The binder, a nanobody, covered a largely hydrophobic helical surface on the flagellar biosynthesis regulator FlhF from Phyllobacteriaceae. All structures and binding outcomes described here were computed rather than measured.

Target sequence: MLNFAYLDALEDDQSSARDSERQIYQKALDLINEAECGEASIGARSEAIHFNIRMWSFFMEDLARPDNACAAEFKAGFISVGIFVLKRLQAMRNDPKLDFTAVKEINETILAGLGRENENLS

Starting nanobody: QVQLVETGGGLVQPGGSLKLSCAASGSTSNILYMGWYRQAPGKQRELVATMNVVGEINSEDSVKGRFTISRDNAKNTVYLQMNSLKPEDTAVYYCNALSVDGRLVQYWGQGTQVTVSS

Modelled complex:
């Protein structure tokens, strides 16, 4: 059910789909930033980890669908990034010394690439 | 648009070493990973090694311990140090990059020939 609603939003038009993706990555980063704040609530780290796991798991499942038309090398490349992110997030559950630096940089890189054209001036 | 240029290929004897370089130029912001694939005659292109934007390495089992991927952050360049080369390593080696520019985009270099021959 959730996959159909999300896919419907993405298929309406390309501009609307990119706005939705930016919003999801922005929320993932907002939760990380809240968890890194000096006044972060007790559950903030766990909430940031959980949301980022759900977001990346969803994207990985979508790319793994048999009817996904993307080239195999293209899918393998992005999937390898996602596998790294998910493995890091799972490790963070069990090791409070591991921080969000790697996950944050990957999410920021993607968000910037989906970002505003006027800021990049192409 | 990103341009990838490979250098460092050549002919080498079994057991020898080569170091490949891949320089990225153009719109290099937002590259998620760079790395190397290879294609032997009559075979499909296969992964050799990649390094993502945070420095994590993914490499194929048959080259682990013999090939090392590294990066020069200042030059937007990745390297593949190939040691203990075997005839089965003979292939065209292609640089590959995955970037985000409104969407995910793959870039490929022209390839550089590596020939390992006794």

Numbering runs sequentially along each chain, not by an antibody scheme. In the starting design, the first lead, CDR1 lay across target Gly77, Phe78, Thr109, Ile110 and Gly113. CDR2 met target Phe84, Ala102, Glu105 and Ile106, while CDR3 spanned from target Phe74 and Phe78 to Leu114.

## L98M

The L98M variant's predicted binding paralleled that of the current lead, which was kept. Methionine rested against target Phe74 and Phe78 just as the CDR3 leucine had, suggesting that this aromatic pair could accept another hydrophobic side chain of similar size.

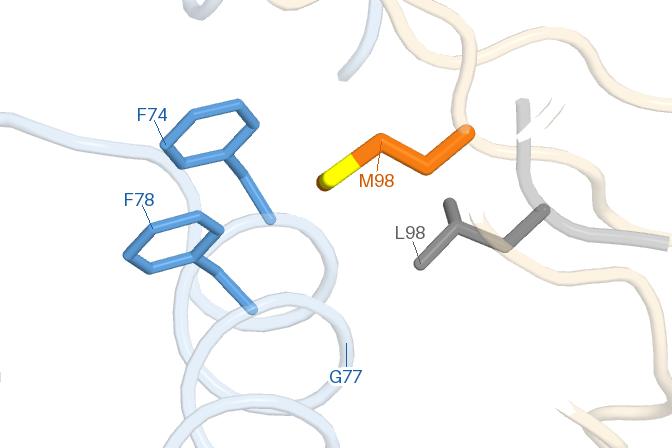
L98M, with the old side chain in gray, the new one in orange, and target Phe74, Gly77 and Phe78 in blue. Dashes in these pictures mark polar contacts in a single prediction; the text follows the consensus of the predictions, so the two can differ.

## V53A/Q106F

V53A/Q106F weakened predicted affinity for the target. Binder Val53 in CDR2 had grazed target Glu105, Ile106 and Thr109, and binder Gln106 in CDR3 had leaned on target Phe74. The variant could not be placed reliably, and neither edit could be blamed individually.

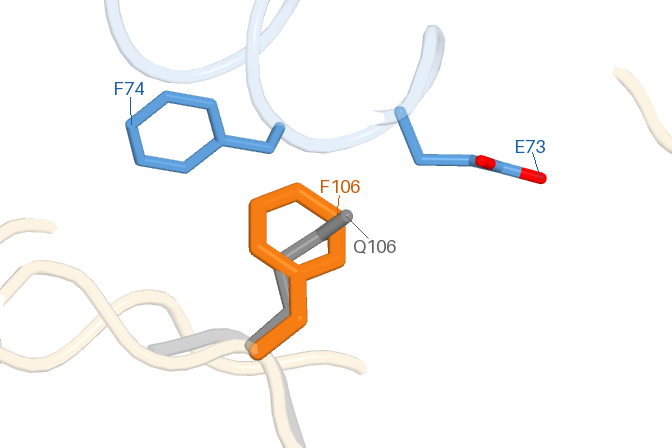
Q106F beside target Glu73 and Phe74.

## D101G

Taken alone, D101G gave a variant that was predicted to bind less tightly than the current lead. The CDR3 aspartate had only brushed target Gly113, and no dependable complex emerged with glycine. The contacts did not explain the loss, though glycine may have loosened the loop.

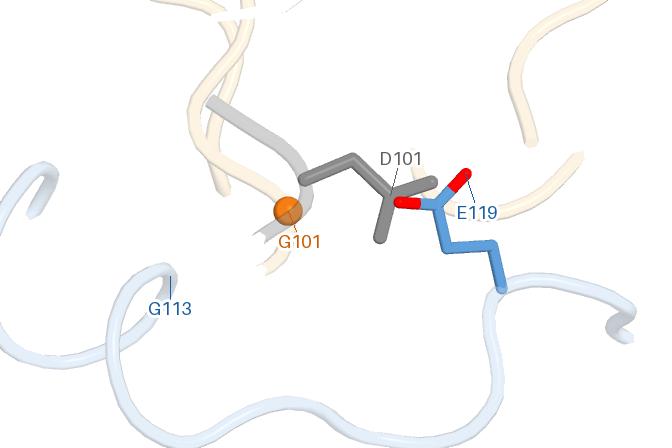
D101G near target Gly113 and Glu119.

## V100I

For V100I, the prediction was likely worse binding. This CDR3 valine had nestled against target Ile110, Gly113 and Leu114, whereas the isoleucine variant's placement was uncertain. Glycine lets a partner approach a helix closely, so there may have been little room for an extra carbon.

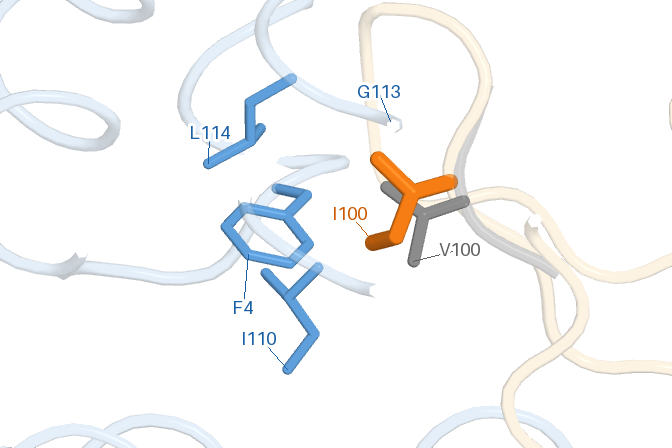
V100I among target Phe4, Ile110, Gly113 and Leu114.

## N52L

With N52L, the modelled binder appeared to bind much more tightly, and it became the current lead. The CDR2 asparagine had scarcely reached target Phe84, but leucine packed against both that ring and target Val81. Replacing a polar amide with a similarly sized hydrocarbon probably buried this nonpolar patch more effectively. Later variants all carried Leu52.

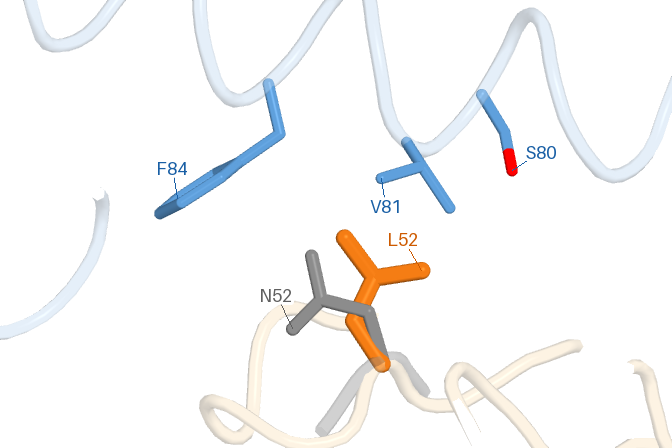
N52L beside target Ser80, Val81 and Phe84.

## L98P/L104I

In computed binding, L98P/L104I fell far short of the current lead. Both CDR3 leucines had covered target Phe74 and Phe78, and their replacements yielded no trustworthy binding arrangement. Proline could have distorted the backbone, or isoleucine's earlier branching could have spoiled the fit, but the effects were not separated.

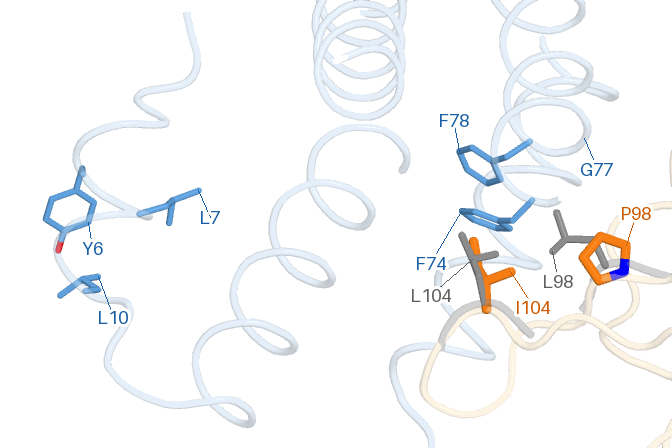
L98P/L104I with target Tyr6, Leu7, Leu10, Phe74, Gly77 and Phe78.

## E56Q

E56Q lowered the expected affinity relative to the current lead. Glutamine kept the CDR2 glutamate's packing against target Phe84, while elsewhere binder Gln106 lost its contact with target Glu73. Because the two side chains have nearly the same shape, the negative charge may have mattered, although no charged partner was evident.

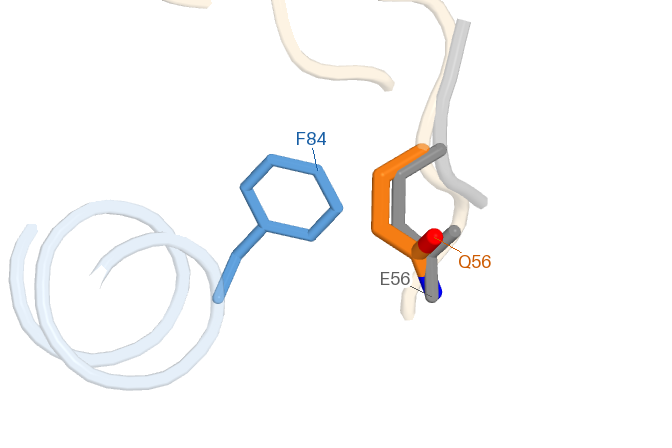
E56Q next to target Phe84.

## G102L

On its own, G102L was predicted to bind about as tightly as the current lead, and it was not retained. With either residue, this CDR3 position made backbone hydrogen bonds to target Arg18 and Gly113. Leucine added packing against target Arg18, while binder Gln106 lost touch with target Glu73. The position seemed to work mainly through its backbone.

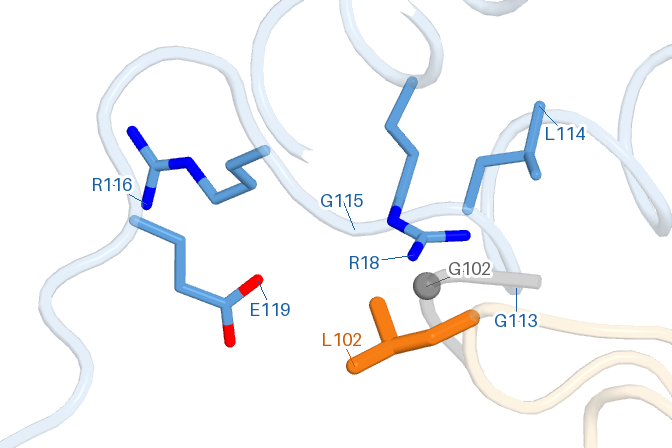
G102L near target Arg18, Gly113, Leu114 and Arg116.

## I31L/L32F

For I31L/L32F, the forecast was much worse binding. In CDR1, position 31 skimmed target Thr109 before and after, but position 32 moved from target Thr109 and Ile110 to Phe78 and Val81. Binder Gln106 also gained a hydrogen bond to the backbone of target Phe74. The redirected, bulkier side chain was a plausible cause, though I31L could have contributed.

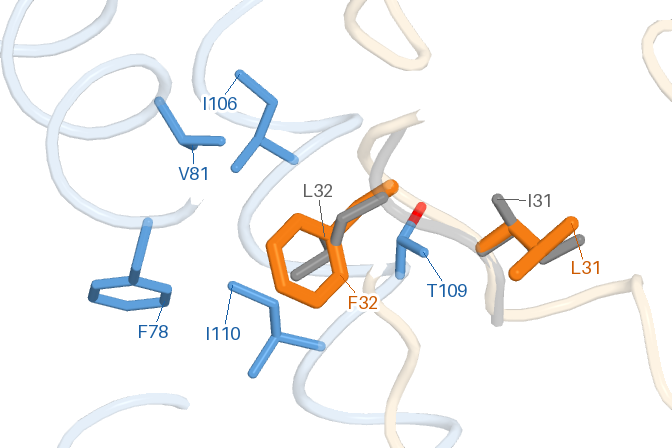
I31L/L32F with target Phe78, Val81, Ile106, Thr109 and Ile110.

## E56P/L98T

With E56P/L98T, the binder was predicted to hold the target far less tightly. Binder Glu56 had lain against target Phe84, and binder Leu98 against target Phe74 and Phe78. The new contacts could not be established. Proline may have strained CDR2, and the smaller, polar threonine may have covered the rings poorly.

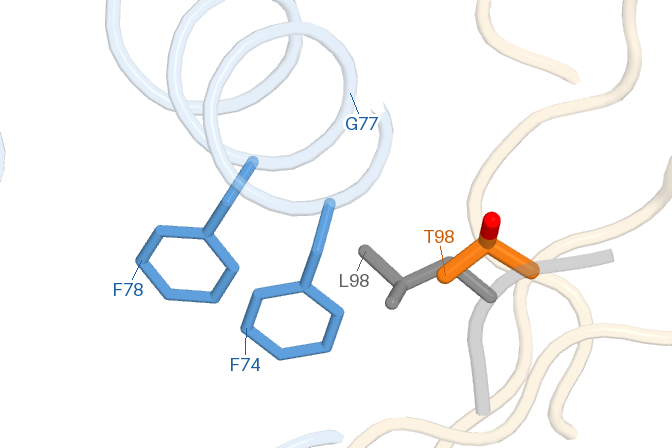
L98T beside target Phe74, Gly77 and Phe78.

## L104G

The L104G variant's predicted binding greatly underperformed that of the current lead. Glycine removed the CDR3 side chain that had packed against target Phe74 and Phe78, and no convincing complex remained. This single edit suggested that hydrophobic bulk here was important, although added loop flexibility could also have hurt.

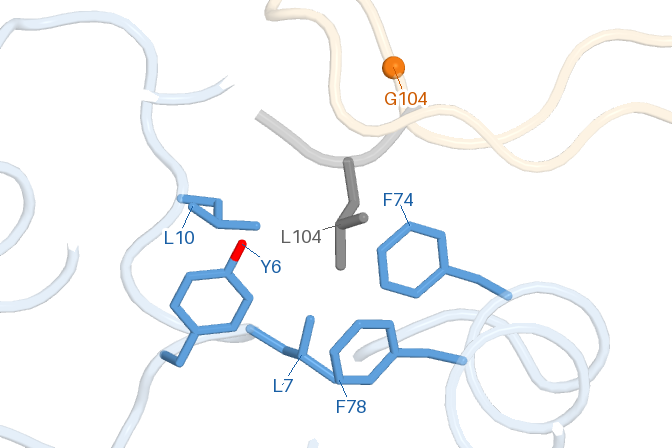
L104G laid onto the earlier design's pose, with target Tyr6, Leu7, Leu10, Phe74 and Phe78.

## E56Y/Q106R

E56Y/Q106R sharply weakened computed affinity. Binder Glu56 had contacted target Phe84, and binder Gln106 had contacted target Glu73 and Phe74. In principle tyrosine could stack on phenylalanine and arginine could pair with glutamate, but the variant's position was too uncertain to support either idea. Added bulk or lost negative charge may have been responsible.

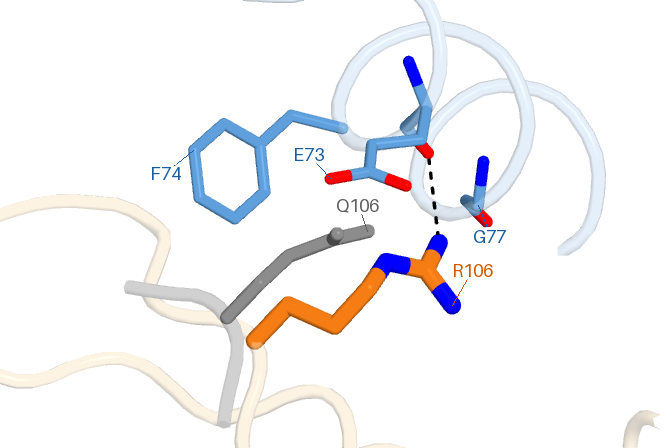
Q106R beside target Glu73, Phe74 and Gly77.

## V54I

Taken alone, V54I was expected to bind far less tightly than the current lead. Both CDR2 residues sat among target Phe84, Ala102, Glu105 and Ile106, so the contacts offered no explanation. Valine may already have filled the space between these helices, leaving isoleucine crowded.

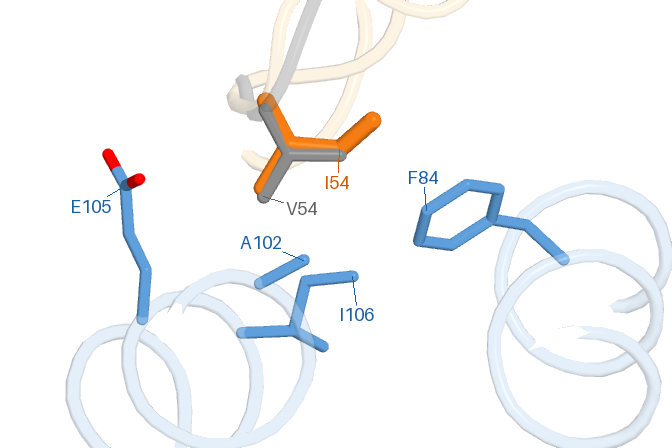
V54I among target Phe84, Ala102, Glu105 and Ile106.

## N30Q

For N30Q, the prediction was likely no change, and the current lead stood. The CDR1 asparagine had lightly touched target Thr109, Ala112 and Gly113. The longer glutamine settled more firmly on target Gly113, with no apparent benefit.

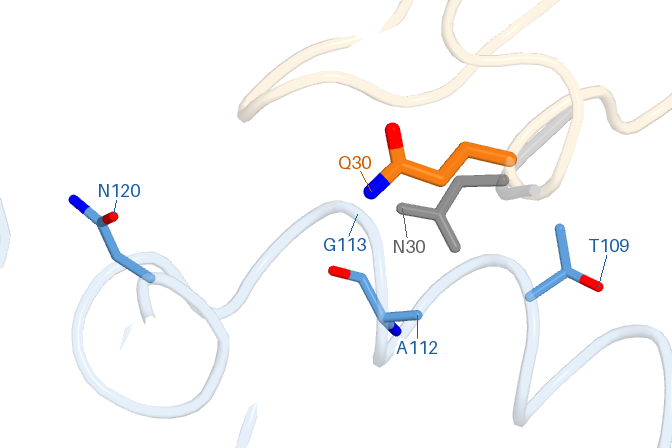
N30Q near target Thr109, Ala112, Gly113 and Asn120.

## N30G/V53I

With N30G/V53I, the modelled binder appeared to bind more tightly, and both edits joined the current lead. Binder position 30 went from grazing target Thr109, Ala112 and Gly113 to grazing Thr109 and Arg116. Binder Ile53 kept valine's faint contacts with target Glu105 and Ile106 and also reached Thr109. Glycine may have relaxed CDR1, or isoleucine may have improved coverage, but such light contacts did not settle which helped.

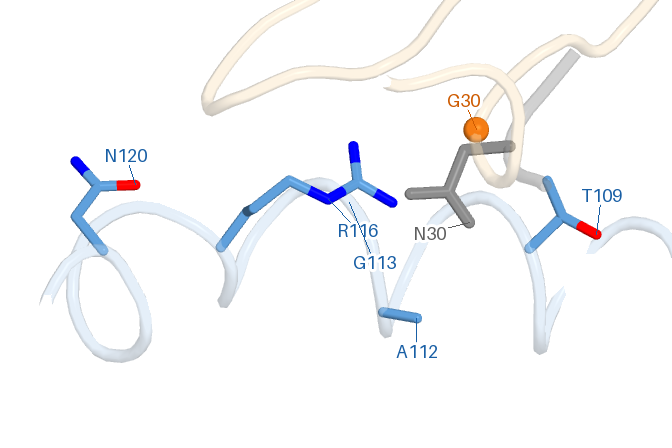
N30G near target Thr109, Ala112, Gly113 and Arg116.

## I53H/D101I

In predicted binding, I53H/D101I underperformed the current lead. Binder His53 replaced isoleucine's glancing contacts with packing against target Glu105 and Ile106 and a hydrogen bond to Thr109. However, binder Asp101 had formed a salt bridge with target Arg116, whereas its replacement merely brushed target Gly113. The bridge from binder framework Lys75 to target Glu105 also disappeared. These lost charge pairs may have outweighed histidine's gains.

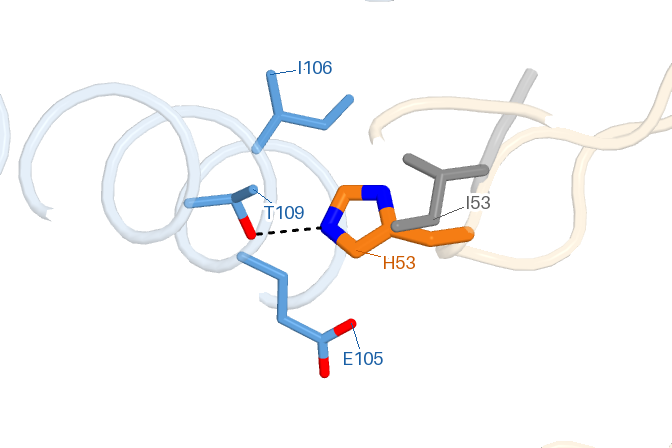
I53H beside target Glu105, Ile106 and Thr109.

## What the predictions favored

The best design was N30G/N52L/V53I. Its predicted binding was far better than the starting nanobody's, with moderate confidence in the modelled interface.

Final sequence: QVQLVETGGGLVQPGGSLKLSCAASGSTSGILYMGWYRQAPGKQRELVATMLIVGEINSEDSVKGRFTISRDNAKNTVYLQMNSLKPEDTAVYYCNALSVDGRLVQYWGQGTQVTVSS

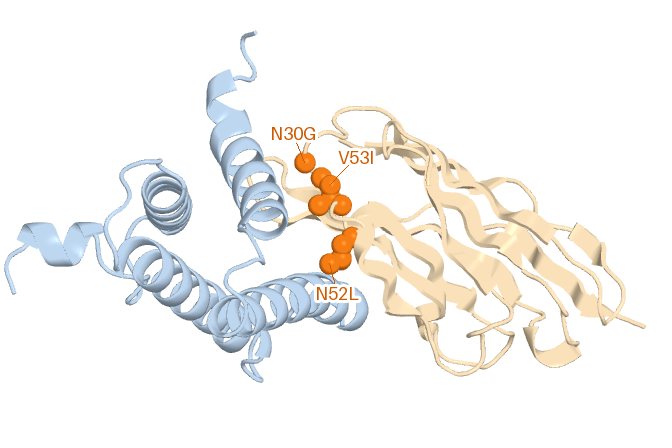
The final complex, with the target in pale blue, the binder in pale orange and side chains differing from the start as orange spheres.

The predictions favored closely fitted aliphatic side chains over the target's nonpolar helices. Binder Leu98 and Leu104 covered target Phe74 and Phe78, with methionine tolerated at 98. Binder Leu32 and Val100 met target Ile110, and binder Leu52 and Val54 engaged target Phe84. Leucine at 52 was the clearest gain.

Around that core, they favored keeping binder Glu56, the backbone hydrogen bond from binder position 102 to target Gly113, and charged partners for target Arg116 and Glu105, supplied by binder Asp101 and Lys75. Binder Gly30 and Ile53 were supported only as a pair.

In the binder, they disfavored enlarging Val54 or Val100 to isoleucine and placing glycine at 101 or 104. Proline at 56 or 98, phenylalanine at 32 and bulkier residues at 106 also accompanied losses, although only in combination with other edits.